A Three-Helix Minibinder on an Aromatic Face of a Leptospira Polyketide Cyclase/Dehydrase and Lipid Transport Protein

The surface covered here is greasy at its center and charged at its edges. Aromatic side chains from neighboring strands, a loop and a helix form most of it, and arginines sit around them. The target is a polyketide cyclase/dehydrase and lipid transport protein from Leptospira, possibly one domain of the full sequence. The binder is an 83-residue minibinder made of three helices. All structures and all effects on binding described here are computed by prediction models; none has been measured in a laboratory.

Target sequence: MITTTVTFLVSYSLDDAFRFVADFRNLVYWGDRISNISPIPSRNGSHFPVYELLYSFGPFRLKANYFAKEWIPNSRMIMEIHNSFIDQRDIYTFQTSSRGTKITFTNHSKLKYPYHFGEWAFASRIRERIYKEMRQLQNCLYRDGSSSPKHFQIIRI

Starting design: SNALSNEEGLKFVDDSVKFLKDVKKTGAISIDDGIDKIRPKWWDLVLIAEGVDSVSDLTDDQYEDYDDDFKDFAILLRGAIKA

Here is the predicted structure of the unmutated complex.
Amino acid sequence: MITTTVTFLVSYSLDDAFRFVADFRNLVYWGDRISNISPIPSRNGSHFPVYELLYSFGPFRLKANYFAKEWIPNSRMIMEIHNSFIDQRDIYTFQTSSRGTKITFTNHSKLKYPYHFGEWAFASRIRERIYKEMRQLQNCLYRDGSSSPKHFQIIRI
Amino acid sequence: SNALSNEEGLKFVDDSVKFLKDVKKTGAISIDDGIDKIRPKWWDLVLIAEGVDSVSDLTDDQYEDYDDDFKDFAILLRGAIKA
Repeated sequence: MITTTVTFLVSYSLDDAFRFVADFRNLVYWGDRISNISPIPSRNGSHFPVYELLYSFGPFRLKANYFAKEWIPNSRMIMEIHNSFIDQRDIYTFQTSSRGTKITFTNHSKLKYPYHFGEWAFASRIRERIYKEMRQLQNCLYRDGSSSPKHFQIIRI
Repeated sequence: SNALSNEEGLKFVDDSVKFLKDVKKTGAISIDDGIDKIRPKWWDLVLIAEGVDSVSDLTDDQYEDYDDDFKDFAILLRGAIKA
């Protein structure tokens, strides 16, 4: 399993930052290779949001569900996505900071059998994609063209 | 759209894995050479997905993104044939 943690500051207030990120339709603005994302109805007995993503990988246009496992407003979300190659869990945390909000993002990625034999070779590619996505998210959450990065820290586990 | 769906993508993956396992079994060419034989098929699918006739019709950014995706694809294939 490959784990990547990124912590960064944004100029938005806690409530505004959470609202932007928690509306995963906004993934089209900061997510890599995402062409569309739409909320879908919760299944019977589920209270957590589910989104259908349309994303690209080479000549493929693929669909997957991005679904919540935990949802604590203004604090924390755990999201999961699964496809034929990889299982991923994304952990978003939000904390008030002196000039905005501190966001911590952790991705856990596990390649499925039989692709897991290549996991170490794939690790750097997953990390680079996450860094790119988090930089783009940070840029979305700076008002009036305020320069970033004010604070961007990569924590490897 | 002209792009491959989940099911069509998985078939291409499965065919590519089967081909490379055959290459590994026979040893007639290297795995690197086998991947190089898959590359033009993958690019043909890219051109179909974009609705263009040639790689020269792609922007530099599009080309780099597709080339980068092929690197990921090759890593997945090399992993899968070790099973």

On the target, Phe57, Phe60 and Leu62 lie on strands, with Gly58 and Pro59 in a loop between them. Phe85, Tyr115 and Phe122 extend the greasy area, while Arg33, Arg61 and Arg125 supply positive charge. The binder's helix 1 lies near Leu62 and Phe85, helix 2 covers Pro59, and helix 3 runs from Arg33 past Phe57 to Tyr115 and Phe117. In what follows, every edit is in the binder, and each variant is compared with the current lead, which at first is the starting design.

The first variant carries D65E. Asp65, at the start of helix 3, forms a salt bridge with the target's Arg33 and also a hydrogen bond to it through its own backbone. Predicted binding is essentially unchanged, and the lead stays as it is. Glu65 keeps the salt bridge but loses the backbone bond, and it comes near the target's Asp32. Retaining the acid's attraction to arginine probably offsets these small costs.

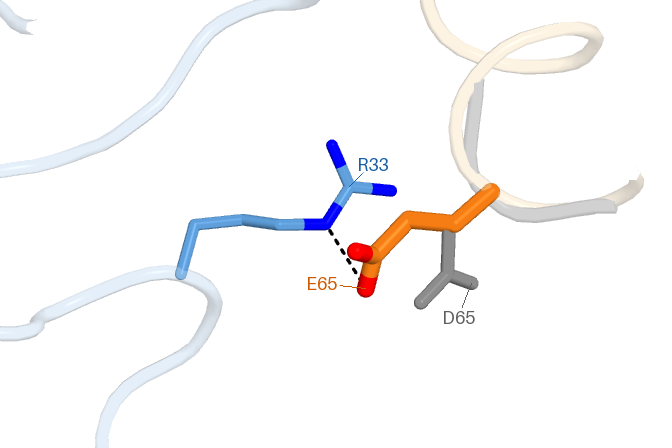
D65E beside the target's Arg33, with the old side chain in gray, the new one in orange and the target's residues in blue. Throughout, dashed lines are the polar contacts of just the one model drawn; only those that persist from model to model count as bonds in the text.

The next variant is G79A. Gly79, near the end of helix 3, makes only slight contact with the target's Pro114, Tyr115, Phe117 and Gly118. The edit leaves the modelled interface neither clearly better nor worse, so it is not carried forward. Ala79 now rests against Tyr115 and Phe117, but Val13 loses Tyr115 and Ile75 loses Arg125. The gain and the losses may simply cancel.

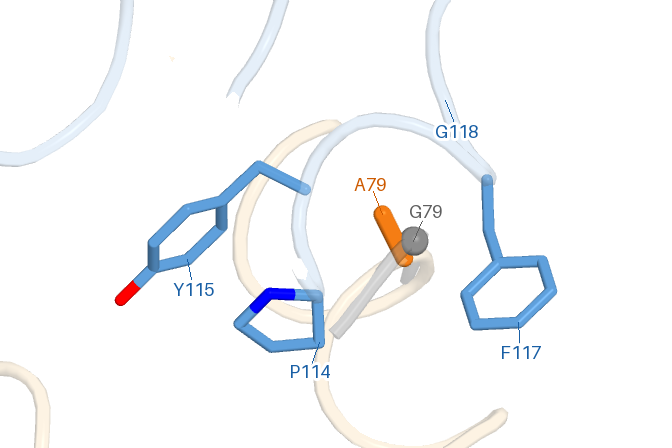
G79A near the target's Pro114, Tyr115, Phe117 and Gly118.

D69E changes an acid in the middle of the Arg33 side of helix 3. Asp69 pairs with the target's Arg33, touches Phe57 and Gly58, and hydrogen-bonds through its side chain to the backbone of Gly58. This variant is predicted to destabilize the complex severely, and the lead is kept. Glu69 still makes all of those contacts, so they do not explain the size of the drop. Perhaps the longer side chain fits less comfortably in the same space.

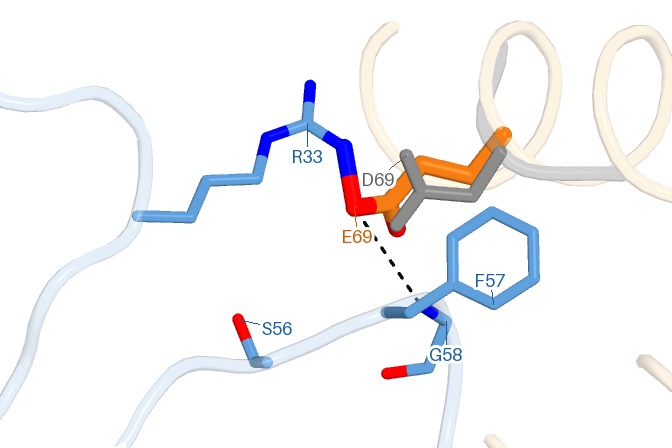
D69E among the target's Arg33, Ser56, Phe57 and Gly58.

F73I replaces an aromatic residue on helix 3 with a branched aliphatic one. Phe73 lies against the target's Phe57 and Phe60. Predicted binding holds level, and the edit is set aside. Ile73 still covers Phe57 but no longer reaches Phe60, which Leu45 now touches instead. A greasy side chain of either kind seems to serve here, perhaps because neighbors make up for the lost contact.

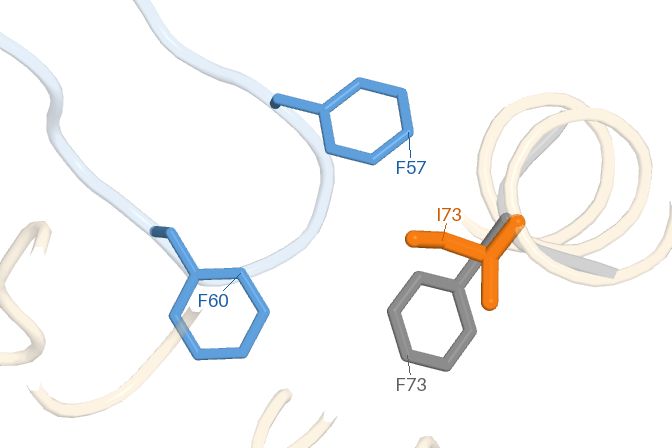
F73I facing the target's Phe57 and Phe60.

Position 79 returns with G79H, again starting from the slight contacts of glycine with Pro114, Tyr115, Phe117 and Gly118. This time the modelled interface deteriorates badly, and the lead does not change. His79 touches the target's Phe117 and Gly118, while Leu10 loses Ser84, Val13 loses Tyr115 and Ile75 loses Ala121. Since alanine is tolerated at the same position, the bulk of histidine is the likelier problem.

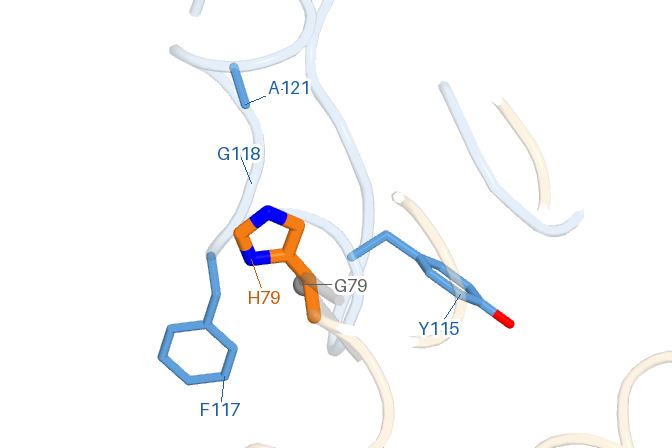
G79H near the target's Tyr115, Phe117, Gly118 and Ala121.

A49S adds a hydroxyl group to helix 2, where Ala49 sits against the target's Pro59. The variant scarcely shifts predicted binding, and the lead remains. Ser49 touches the same proline and finds no new partner. The two side chains are close in size, which probably accounts for the neutral result.

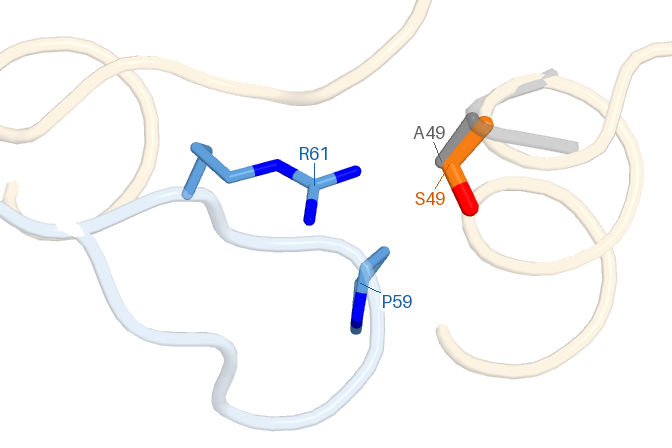
A49S near the target's Pro59 and Arg61.

D65H revisits the residue that holds the target's Arg33 by a salt bridge and a backbone hydrogen bond. The complex is predicted to be about as stable as before, so aspartate stays in the lead. His65 keeps the backbone bond and replaces the salt bridge with a side-chain hydrogen bond to Arg33. A polar partner for the arginine may be enough at this position, whether or not it is an acid.

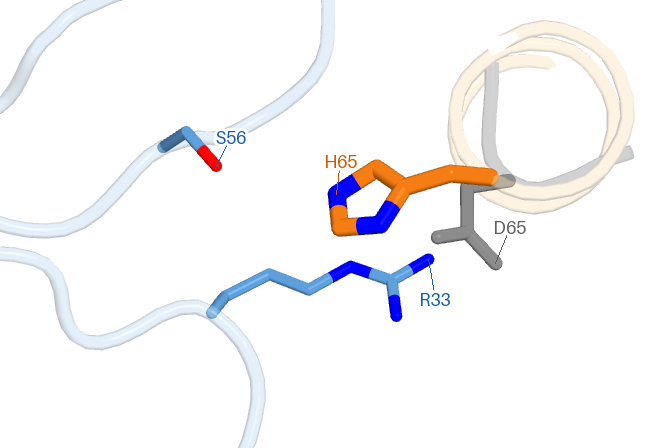
D65H beside the target's Arg33 and Ser56.

L4M changes a residue in the loop before helix 1. Leu4 pairs backbone to backbone with the target's Pro59 and Arg61, and its side chain covers Phe60. No meaningful difference in predicted binding follows, and the edit is dropped. Met4 preserves all of these contacts, though Leu10 loses Phe85. Both side chains are flexible, greasy and similar in size, so the swap is probably a mild one.

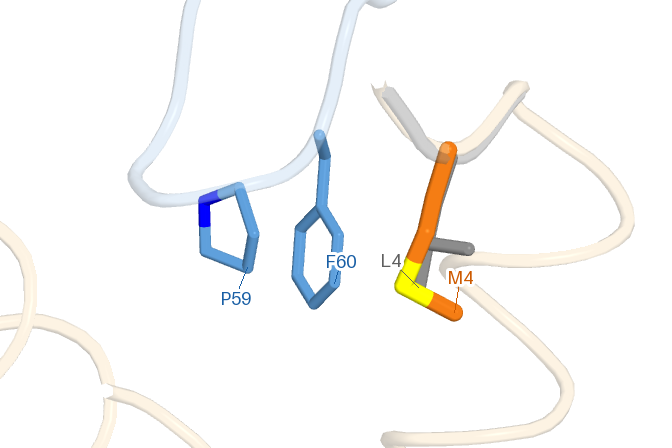
L4M at the target's Pro59 and Phe60.

A80S is a small change near the end of helix 3, where Ala80 touches the target's Pro114 and Tyr115. The modelled interface comes out level with the lead, which is retained. Ser80 keeps both neighbors. Elsewhere, Asn6 loses its hydrogen bond to the backbone of Lys63 and Leu10 loses Ser84 and Phe85, while Leu45 gains Phe60. Serine is nearly as small as alanine, which may be why it is accepted.

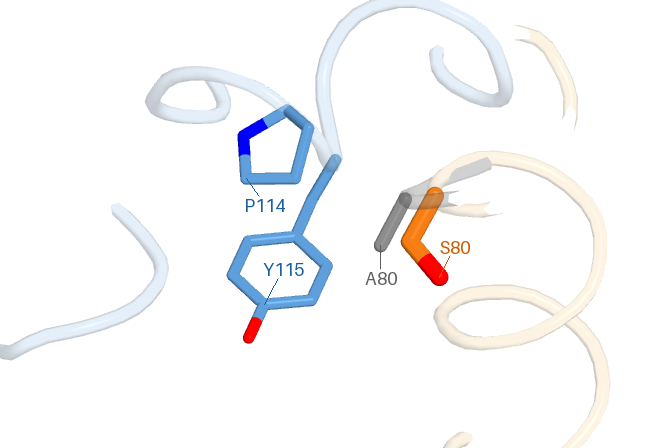
A80S near the target's Pro114 and Tyr115.

I75F puts an aromatic ring on helix 3 in place of Ile75, which contacts the target's Ala121, Phe122 and Arg125. Predicted binding is weaker, and isoleucine stays. Phe75 holds on to Ala121 and Phe122 but gives up Arg125, and the neighboring Leu76 loses Leu111 and Phe122. The larger ring possibly disturbs a close fit.

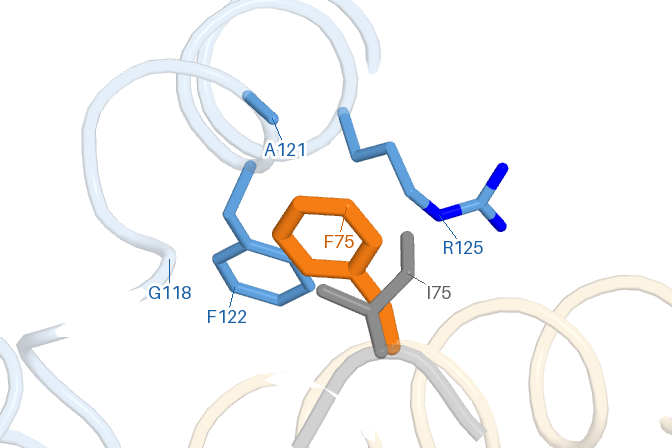
I75F against the target's Gly118, Ala121, Phe122 and Arg125.

E50V removes a charge from helix 2. Glu50 forms a salt bridge with the target's Arg61 and makes no other contact. Even so, predicted binding does not move appreciably, and the lead is unaltered. Val50 has no lasting contact with the target, and Leu10 loses Phe85, while Val46 gains Gly58. The salt bridge with Arg61 apparently contributes little in this model.

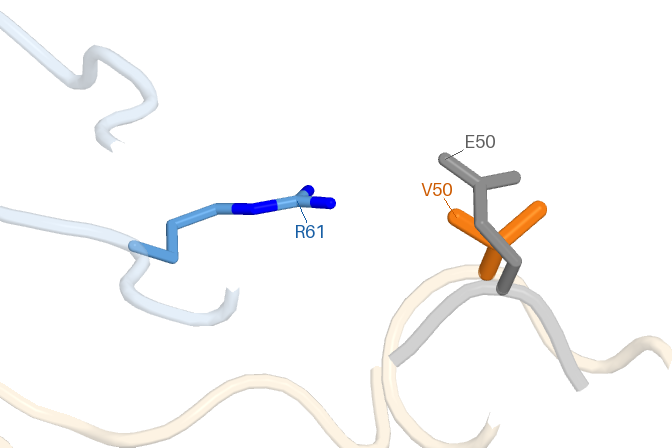
E50V near the target's Arg61.

A80I tries a much larger side chain where alanine touches the target's Pro114 and Tyr115. It is predicted to destabilize the complex, and the lead stands. Ile80 keeps Tyr115 but loses Pro114. Val13 loses Phe85 and Asp68 loses its backbone bond to Arg125, although Trp42 and Leu45 gain phenylalanine contacts. With serine tolerated here, size is the probable difficulty.

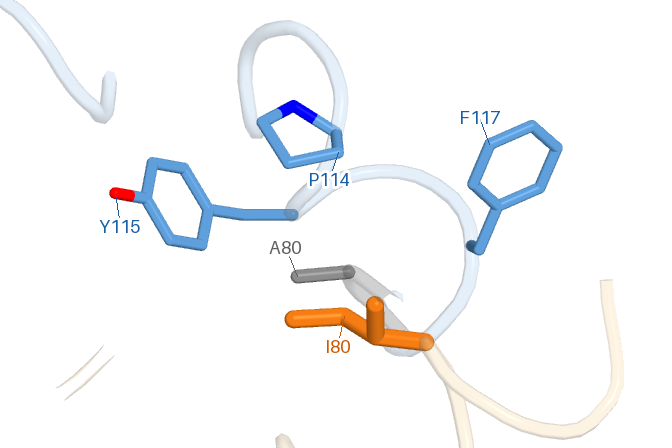
A80I near the target's Pro114, Tyr115 and Phe117.

N6E introduces a negative charge at the start of helix 1. Asn6 touches the target's Leu62 and hydrogen-bonds through its side chain to the backbone of Lys63. The modelled interface improves, and N6E is carried forward into a new current lead. Glu6 still touches Leu62 but now hydrogen-bonds to Ser84 instead of Lys63. One bond replaces another, so the contacts alone do not account for the gain; the acid's charge may suit a region that also holds Arg61 and Lys63.

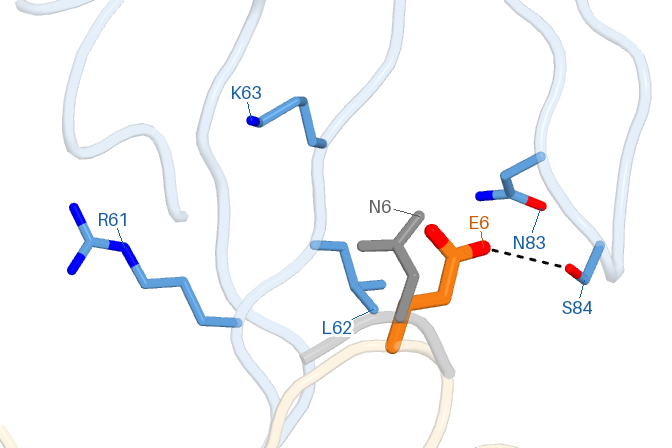
N6E among the target's Arg61, Leu62, Lys63, Asn83 and Ser84.

G9L is made on the lead that now contains N6E. Gly9, on helix 1, only grazes the target's Phe60. Predicted binding is stronger again, and G9L joins N6E in the current lead. Leu9 reaches Phe57, Phe60, Leu62 and Phe85, while Leu4 and Tyr66 gain Pro59 and Leu10 loses Ser84. A greasy side chain filling space among greasy neighbors is the likely source of the benefit.

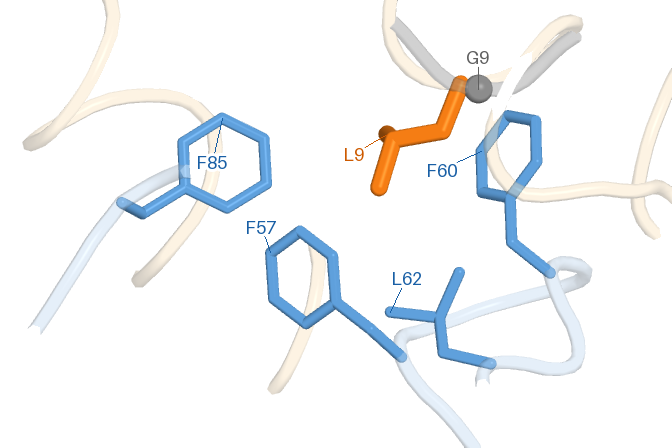
G9L among the target's Phe57, Phe60, Leu62 and Phe85.

L45M, tested on the lead with both edits, changes a helix 2 residue that rests on the target's Pro59. Predicted binding stays where it was, and leucine is kept. Met45 covers Pro59 and adds Phe60, but Tyr66 loses its contact with Pro59. One greasy contact appears as another goes, which fits a neutral outcome.

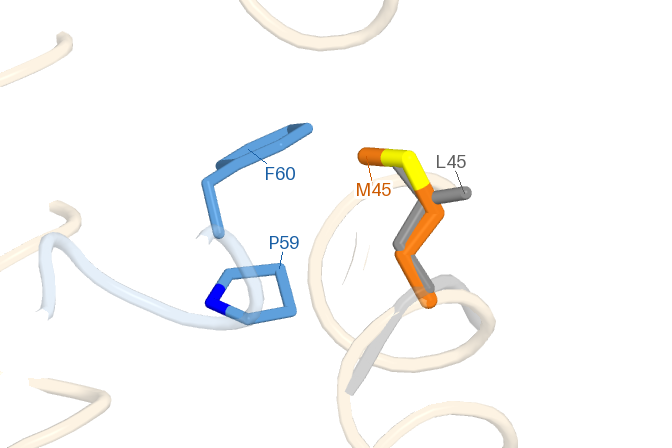
L45M near the target's Pro59 and Phe60.

V13Y enlarges a helix 1 residue that sits against the target's Phe85 and Tyr115. The variant is predicted to bind less well, and the lead is unchanged. Tyr13 gains a hydrogen bond to the backbone of Pro114 and keeps Tyr115, but it loses Phe85, as do Leu9 and Leu10. The new bond does not appear to repay the weakened cover over Phe85, perhaps because tyrosine is too bulky here.

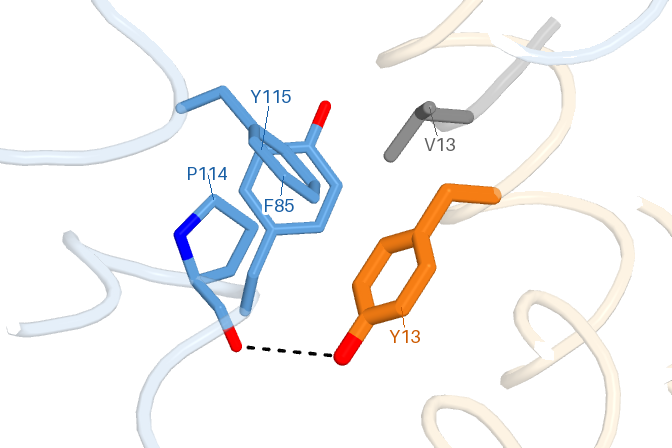
V13Y near the target's Phe85, Pro114 and Tyr115.

L76D exchanges a greasy residue for an acid on helix 3. In the current lead, Leu76 lies against the target's Phe85, Tyr115 and Phe122. The modelled interface deteriorates, and leucine remains. Asp76 forms a salt bridge with Arg125 and still touches Tyr115 and Phe122, but it loses Phe85. Placing a charge among aromatic rings probably costs more than the new salt bridge returns.

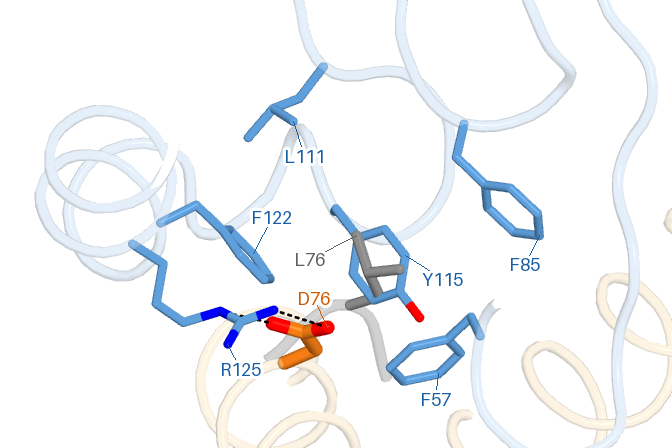
L76D among the target's Phe57, Phe85, Leu111, Tyr115, Phe122 and Arg125.

I75R places a positive charge where Ile75 touches the target's Ala121, Phe122 and Arg125. Predicted binding is far weaker, and the edit is rejected. Arg75 keeps Phe122 and Arg125 but loses Ala121, and Asp68 loses its backbone bond to Arg125. Two positive charges now sit close together, and their repulsion is a likely part of the cause.

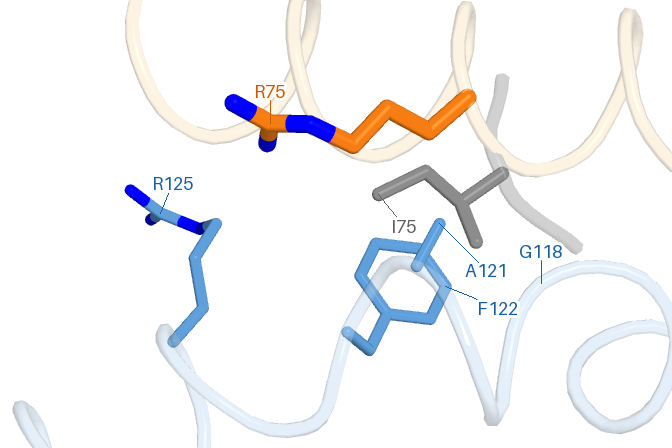
I75R near the target's Gly118, Ala121, Phe122 and Arg125.

L4I returns to the loop residue that pairs backbone to backbone with the target's Pro59 and Arg61 and covers Pro59 and Phe60. The outcome is no clear change, and leucine is retained. Ile4 keeps both side-chain contacts and the pairing with Arg61 but loses the pairing with Pro59. Trp42 and Leu45 gain Phe60, which may compensate.

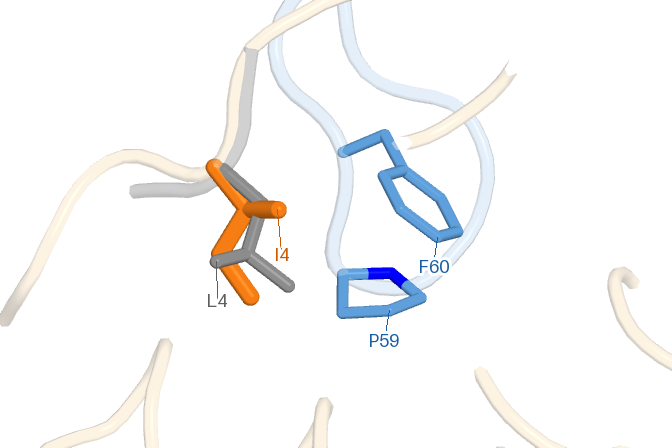
L4I at the target's Pro59 and Phe60.

With every variant considered, the overall best design is the lead carrying N6E + G9L. Its predicted binding is much stronger than that of the starting design, and each edit improves the prediction at the step where it is added.

Final design: SNALSEEELLKFVDDSVKFLKDVKKTGAISIDDGIDKIRPKWWDLVLIAEGVDSVSDLTDDQYEDYDDDFKDFAILLRGAIKA

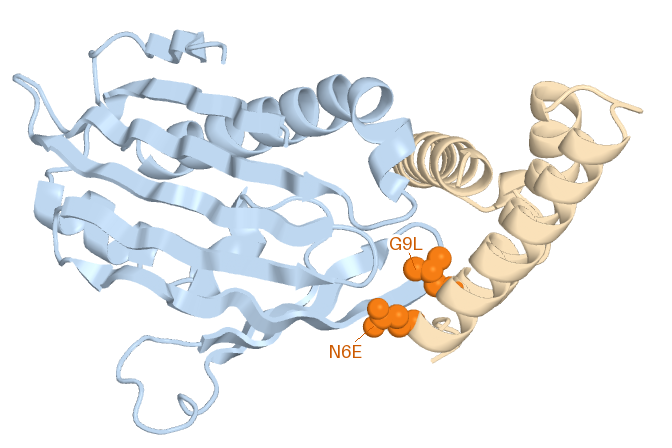
The whole final complex, with the target in pale blue, the binder in pale orange and the side chains changed from the start, at positions 6 and 9, as orange spheres.

Taken together, the predictions favor a binder that covers the target's aromatic center with well-fitted greasy side chains and keeps its charges near the rim. On helix 1, leucine at position 9 is favored over glycine because it fills space among Phe57, Phe60, Leu62 and Phe85. Glutamate at position 6 is favored over asparagine, though the reason is less certain. Valine at position 13 is preferred to tyrosine.

Helix 3 is the most sensitive part. Position 69 favors aspartate, and even glutamate is strongly disfavored. Position 75 favors isoleucine over a larger ring and, above all, over a positive charge beside Arg125. Position 76 needs a greasy side chain rather than an acid. Positions 79 and 80 call for small residues: alanine is accepted at 79 and serine at 80, while histidine and isoleucine, respectively, are not.

Other positions are more forgiving. Leucine, methionine and isoleucine all serve at position 4, leucine and methionine at 45, and phenylalanine and isoleucine at 73. Position 49 accepts alanine or serine. Position 65 accepts aspartate, glutamate or histidine, all of which stay in contact with Arg33. Losing the salt bridge from position 50 to Arg61 makes little difference. The things to avoid are bulk where helix 3 passes close to the target, charge among the aromatic rings, and the assumption that one new polar contact will pay for greasy cover that is lost.